Student: Which surface does this minibinder cover on its target, a BrnT family toxin from Bradyrhizobium?

The target sequence is MQFEFDWDPTKAESNRRKHGVAFEAAMGVFSDPLALSLLDNESGEGEERWVTMGRNAAGTLLLVVHTYVDLAADRAAIRIISARYPSSREIRSYEG

The 91-residue starting binder is GEEEIKKLINEYLDEGIDEDEVLLIVWFAVMKKIADKILEELAKKYGLEEALKAVAFLFGPRGNPKYKKEFKAIRRYLKRLIKELKAKKAQ

In silico complex, binder last:
Amino acid sequence: MQFEFDWDPTKAESNRRKHGVAFEAAMGVFSDPLALSLLDNESGEGEERWVTMGRNAAGTLLLVVHTYVDLAADRAAIRIISARYPSSREIRSYEG
Amino acid sequence: GEEEIKKLINEYLDEGIDEDEVLLIVWFAVMKKIADKILEELAKKYGLEEALKAVAFLFGPRGNPKYKKEFKAIRRYLKRLIKELKAKKAQ
């Protein structure tokens, strides 16, 4: 499975100011074999939103809100909407 | 089981955490527990490396979207349960 990433540059800048996380660093979460993904909404209206929690290459645990669109059997497009550090409660839930 | 999930929901509701955040926290906890159980079972049968690949596919961003109907059902159940428990606390 190959992922093609994009994002709104204005949202990326706003996210960096608000959360201190670059979307480039958030892309690394999708290479984590231990990442967990959850569908964030059930609406059939508009794009499906997902939450993925995992570690990037630097070992930083991030929570990433994103879309998912199939492009082919082995390719998907991911648009990053926001990225932040998880709360202590979220970390405990993720680590078990 | 269900009683352990209810305890977790009640704990976070008692802390004043809003329903949407409780849902996210509980959902990760439930998914992690299921993933760990499957990992243990697969590791016994296929070894740890192969088990990790399978679990990463099922619960991660590469395969989870292919099983989203099953995961939606779990999310709906948890959302309903949180609402019921919050309503009981308001009584």

Tutor: It lies across several strands and their neighbouring loops and reaches a helix near the end of the target chain. All structures and effects here are computed, by comparing predicted interfaces, and none is measured. Each trial is judged against the parent, the best design so far.

Student: What does Asn64→Gln do in the binder's fourth helix?

Tutor: Predicted binding stays about the same. Both amides hydrogen-bond to the backbone of target Ser37 and rest against target Trp50, so the extra length seems to add little. The parent stays, as it does whenever a trial brings no gain.

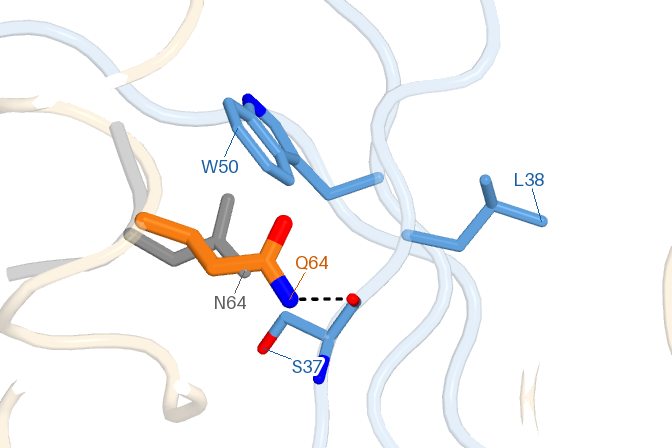
Asn64→Gln beside target Ser37 and Trp50, with the old side chain gray, the new one orange and target residues blue. These views use one predicted model apiece and draw its polar contacts as dashes; the text follows the consensus of the predictions, so the two can differ.

Student: And Gly60→Tyr, in a binder loop?

Tutor: The predicted effect is neutral. Glycine only grazes the target, whereas tyrosine reaches target Phe3 and Phe30 and hydrogen-bonds to the latter's backbone. Binder Phe59 loses its backbone bond to target Ser37, which may offset that gain.

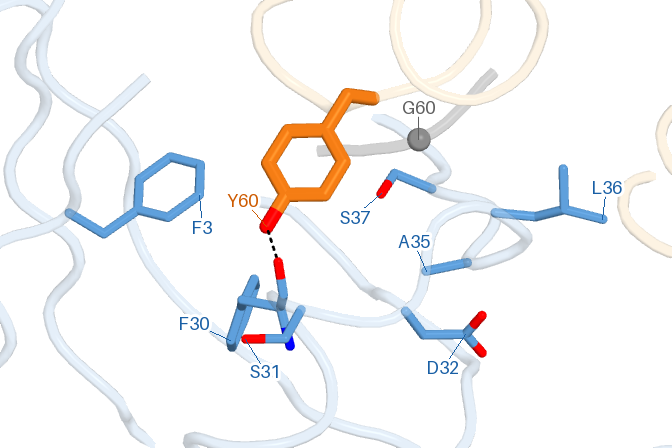
Gly60→Tyr with target Phe3, Phe30 and Ser37.

Student: What about Phe28→Lys, in the second helix?

Tutor: Predicted affinity falls sharply. The phenylalanine sits among target Leu36, Leu38, Val51 and Met53, a hydrophobic patch on the strands. With lysine, the binder cannot be placed reliably, plausibly because burying a charge there is costly.

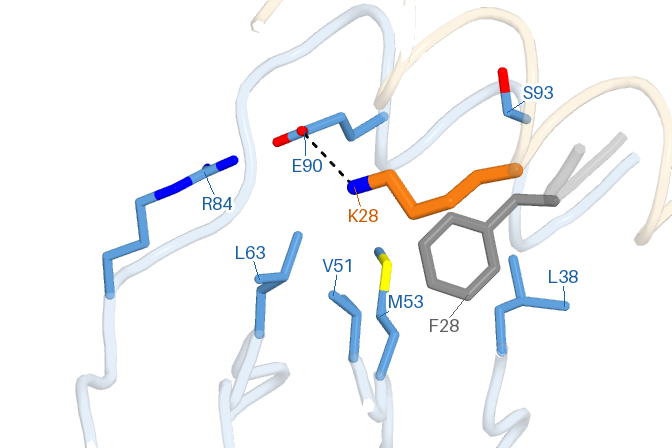
Phe28→Lys with target Leu38, Val51 and Met53.

Student: How does Ile25→Trp/Lys68→Asn/Arg76→His fare?

Tutor: The modelled interaction is about as strong as before. Tryptophan trades isoleucine's contacts with target Arg89 and Ser93 for a broader set, including Met53, Leu63 and Glu90. Binder position 68 loses its salt bridge to target Glu48, and position 76 has no lasting contact either way. Gains and losses may cancel.

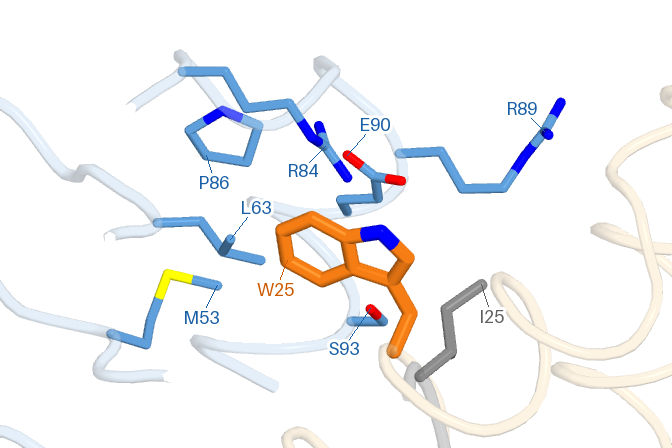
Ile25→Trp among target Met53, Leu63, Arg89 and Glu90.

Student: And Arg62→Leu/Lys68→His/Arg76→Val?

Tutor: Predicted affinity hardly moves. Leucine gives up arginine's bond to the backbone of target Phe30 but lies among target Phe3, Trp50, His66 and Tyr68. Histidine keeps contact with target Trp50 without lysine's salt bridge, and valine stays off the interface.

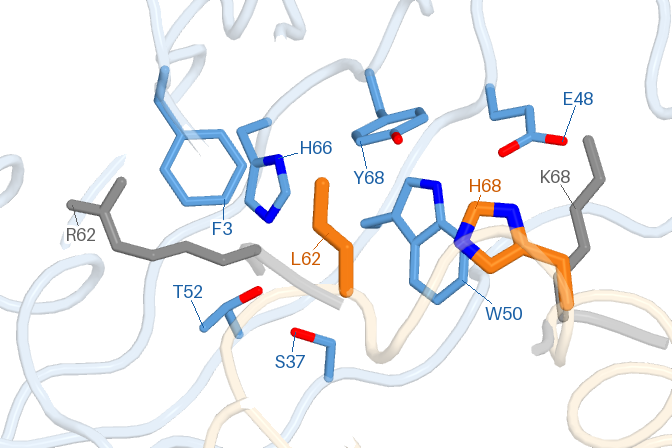
Arg62→Leu/Lys68→His near target Glu48, Trp50 and Tyr68, with the old binder laid onto the new pose.

Student: What happens with Ile17→Trp, in the loop after the first helix?

Tutor: This change is predicted to impair binding. Either residue touches target Arg89, but binder Ile25 loses its contacts with target Arg89 and Ser93. The bulky ring may shift the binder against the target helix.

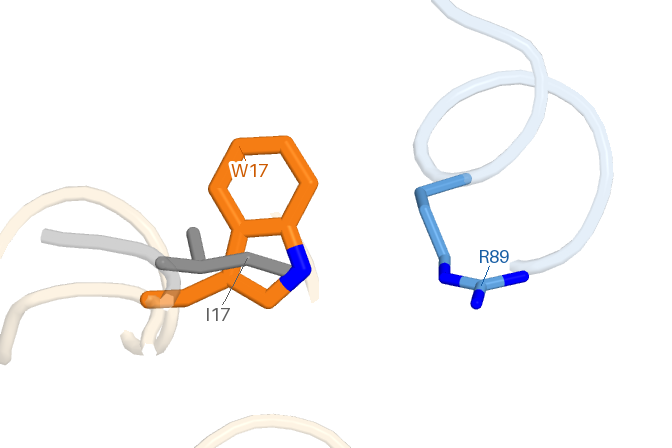
Ile17→Trp beside target Arg89.

Student: What does Ala35→Gln do in the binder's second helix?

Tutor: Predicted affinity rises greatly, and this becomes the parent. Alanine makes no stable contact, while glutamine lies against target Leu34 and Leu36 and hydrogen-bonds to the Leu34 backbone. Its length and polar tip seem to suit this loop edge. Binder Met31 also gains contact with target Leu36, although two bonds to the target Ser37 backbone disappear.

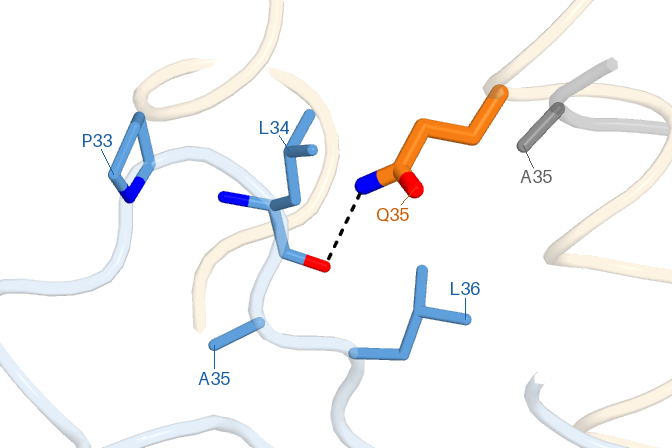
Ala35→Gln with target Leu34 and Leu36.

Student: And Gln35→Phe at the same position?

Tutor: Predicted binding is much weaker. Phenylalanine still touches both target leucines but cannot make the side-chain hydrogen bond. Alanine lacks it too, which suggests that the bond matters more than simply filling the space.

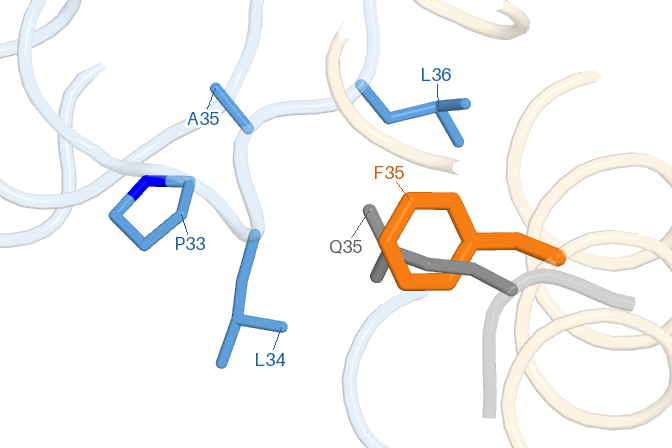
Gln35→Phe with target Leu34 and Leu36.

Student: What about Glu21→Leu/Phe28→His/Phe59→Ile?

Tutor: The predicted effect is strongly negative. Leucine removes a like charge near target Glu90, histidine still meets target Leu36 and Met53, and isoleucine keeps contact with Leu36 while regaining the backbone bond to target Ser37. A more polar ring in the hydrophobic patch is a plausible cause, consistent with lysine there, but this trial cannot separate the three changes.

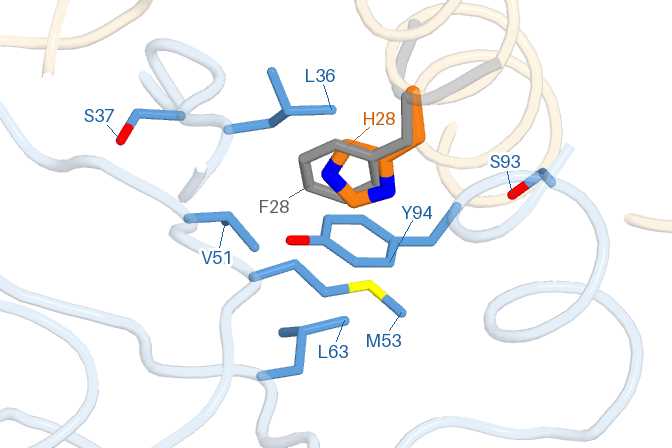
Phe28→His among target Leu36, Val51 and Met53.

Student: How does Arg62→Phe fare, in the fourth helix?

Tutor: Predicted binding is essentially unchanged. Arginine touches target Met1 and Tyr68 and bonds to the Ala73 backbone. Phenylalanine instead nestles among target Phe3, His66, Tyr68 and Ile78, apparently an even exchange of polar for nonpolar contact.

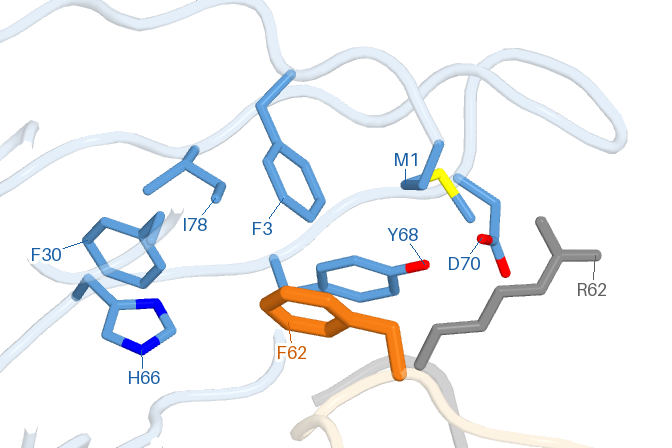
Arg62→Phe with target Phe3, His66, Tyr68 and Ile78.

Student: And Met31→Trp, in the second helix?

Tutor: The modelled interaction gets weaker. Methionine rests on target Leu36, which tryptophan only brushes despite its size. A flexible chain probably fits here better than a rigid ring.

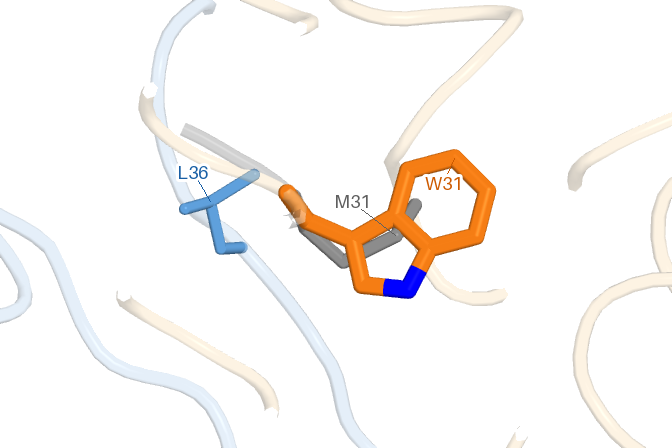
Met31→Trp beside target Leu36.

Student: What does Pro65→Arg do in the fourth helix?

Tutor: It is predicted to improve binding and is carried forward. In the parent, proline has no consistent contact. Arginine lies against target Trp50 and forms a salt bridge with target Asp70, so a long, positive side chain seems to suit this aromatic and acidic surface.

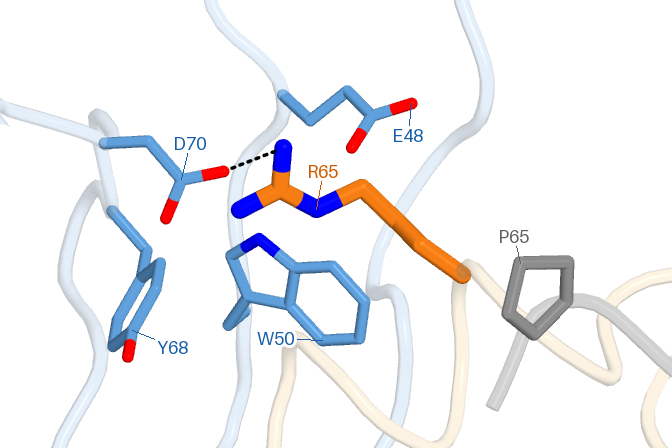
Pro65→Arg near target Trp50 and Asp70, with the old binder laid onto the new pose.

Student: What about Tyr12→Leu/Leu24→Gln/Asn64→Gln?

Tutor: Predicted binding is stronger, and all three changes enter the parent. Binder Leu12 keeps contact with target Arg89 but loses tyrosine's bond to Ser93. Binder Gln24 settles against target Leu38, which leucine only skimmed, and Gln64 retains asparagine's contacts. Binder Glu11 also gains a salt bridge to target Arg89, and binder Trp27 a bond to the target Ser37 backbone. No single change can take the credit, though Asn64→Gln alone was neutral in the starting design.

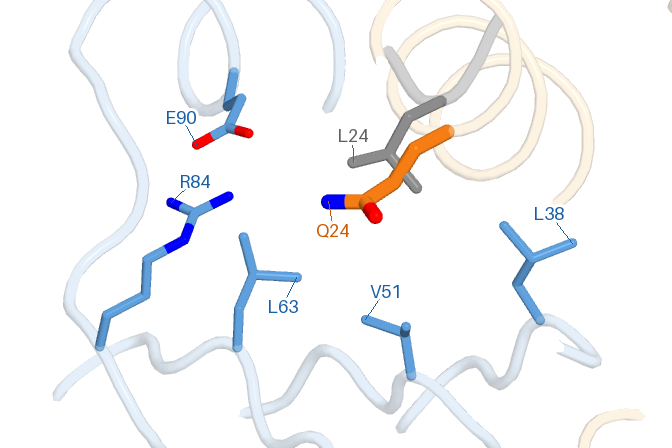
Leu24→Gln with target Leu38, Val51 and Leu63.

Student: And Val30→Glu, in the second helix?

Tutor: Predicted affinity holds level. Neither side chain makes a lasting contact with the target, which probably explains why the new charge is tolerated.

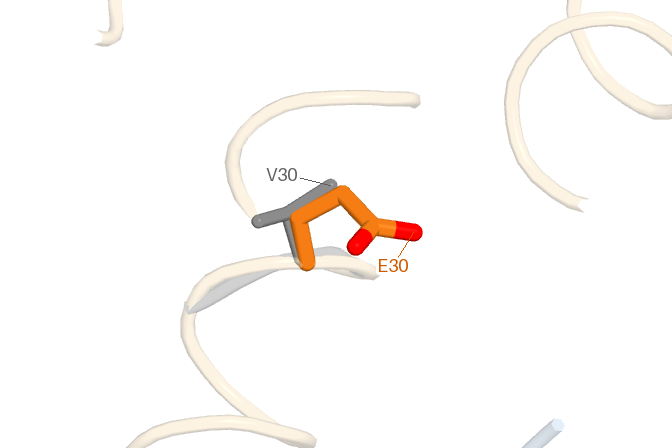
Val30→Glu, with no target residue close enough to be drawn.

Student: How does Leu52→Phe/Phe59→Met/Lys79→Gln fare?

Tutor: There is little predicted effect. In the binder's third helix, position 52 still covers target Pro33 and Leu34, and position 59 keeps both target Leu36 and the backbone bond to Ser37. Binder Gln79 scarcely reaches target Glu42. The hydrophobic replacements appear to do the same jobs.

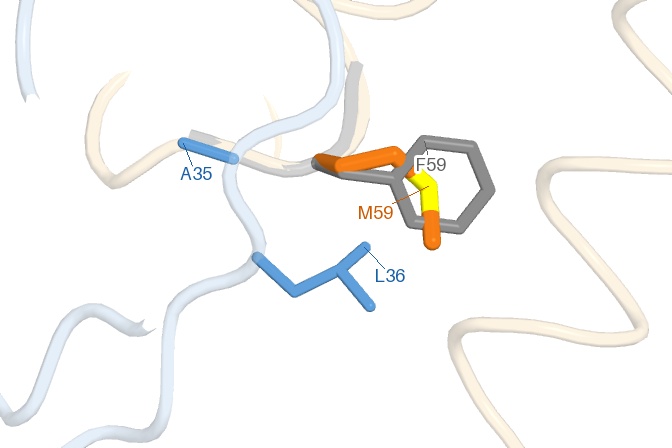
Phe59→Met beside target Ala35 and Leu36.

Student: What happens with Val22→Ile/Ala29→Ser/Tyr46→Ile?

Tutor: Modelled binding is much the same. Binder positions 22 and 46 stay away from the interface, while serine adds a hydrogen bond to the backbone of target Ser93. A new bond need not help, perhaps because it replaces bonds to water.

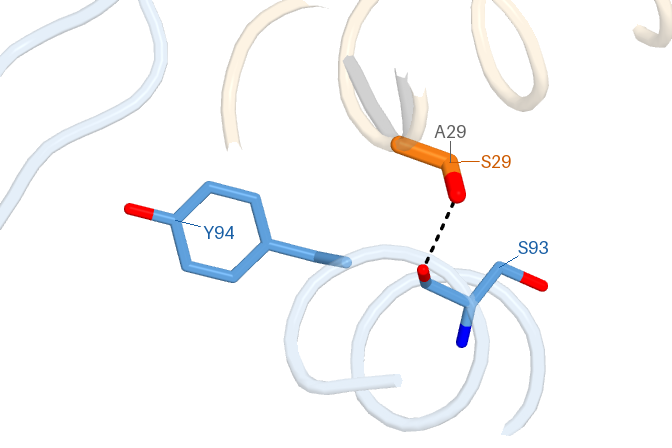
Ala29→Ser with target Ser93 and Tyr94.

Student: And Ile17→Lys?

Tutor: The predicted effect is negligible. In this parent, both residues make only glancing contact with target Arg89. The loop may accommodate flexible lysine more easily than tryptophan, although those trials have different parents.

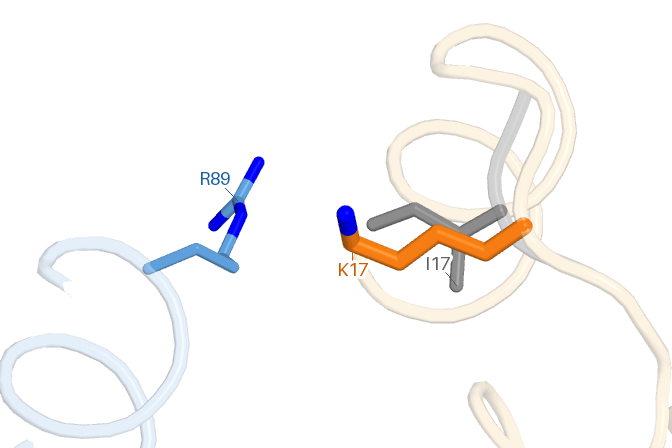
Ile17→Lys beside target Arg89.

Student: What does Gln64→Tyr do?

Tutor: It leaves predicted affinity about where it was. Tyrosine loses the bond to the target Ser37 backbone, keeps target Trp50 and adds Leu39, so extra packing may compensate.

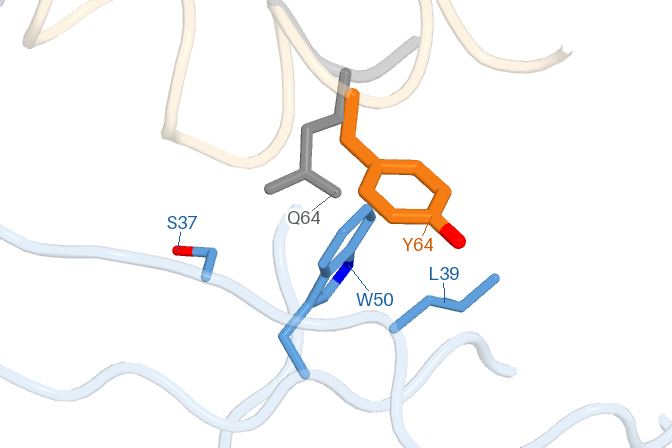
Gln64→Tyr with target Ser37, Leu39 and Trp50.

Student: Which design is best overall?

Tutor: The one carrying Tyr12→Leu/Leu24→Gln/Ala35→Gln/Asn64→Gln/Pro65→Arg. Its predicted binding is far stronger than the starting design's, and its interface is modelled with confidence.

Its sequence is GEEEIKKLINELLDEGIDEDEVLQIVWFAVMKKIQDKILEELAKKYGLEEALKAVAFLFGPRGQRKYKKEFKAIRRYLKRLIKELKAKKAQ

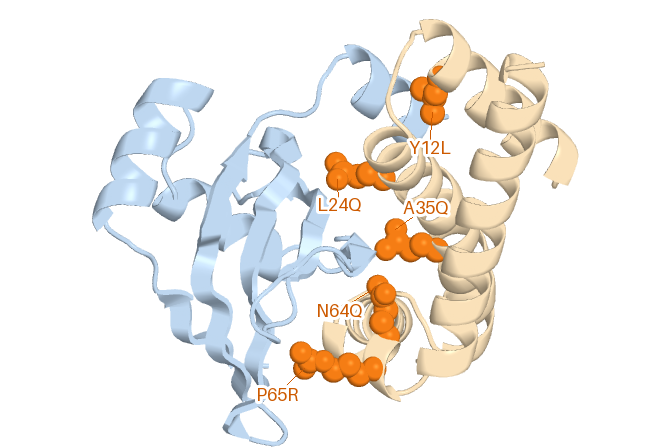
The whole final complex, with the target pale blue, the binder pale orange and side chains that differ from the start as orange spheres.

Student: So what does this target want from a binder?

Tutor: The predictions favor a hydrophobic centre with well-placed polar contacts around it. Binder position 28 suits phenylalanine, over target Leu36, Leu38, Val51 and Met53, with flexible methionine nearby at 31. Position 35 suits glutamine, which reaches the backbone of target Leu34, and position 65 suits arginine, which pairs with target Glu48 and Asp70 in the best design. Binder Leu12, Gln24 and Gln64 are favored as a group, with binder Glu11 and Glu15 meeting target Arg89. Positions 62 and 64 accept either polar or aromatic side chains.

The predictions argue against lysine, and possibly other polar residues, at binder position 28, against phenylalanine at 35, and against tryptophan at 17 or 31. They give little reward for added bulk that merely trades one contact for another.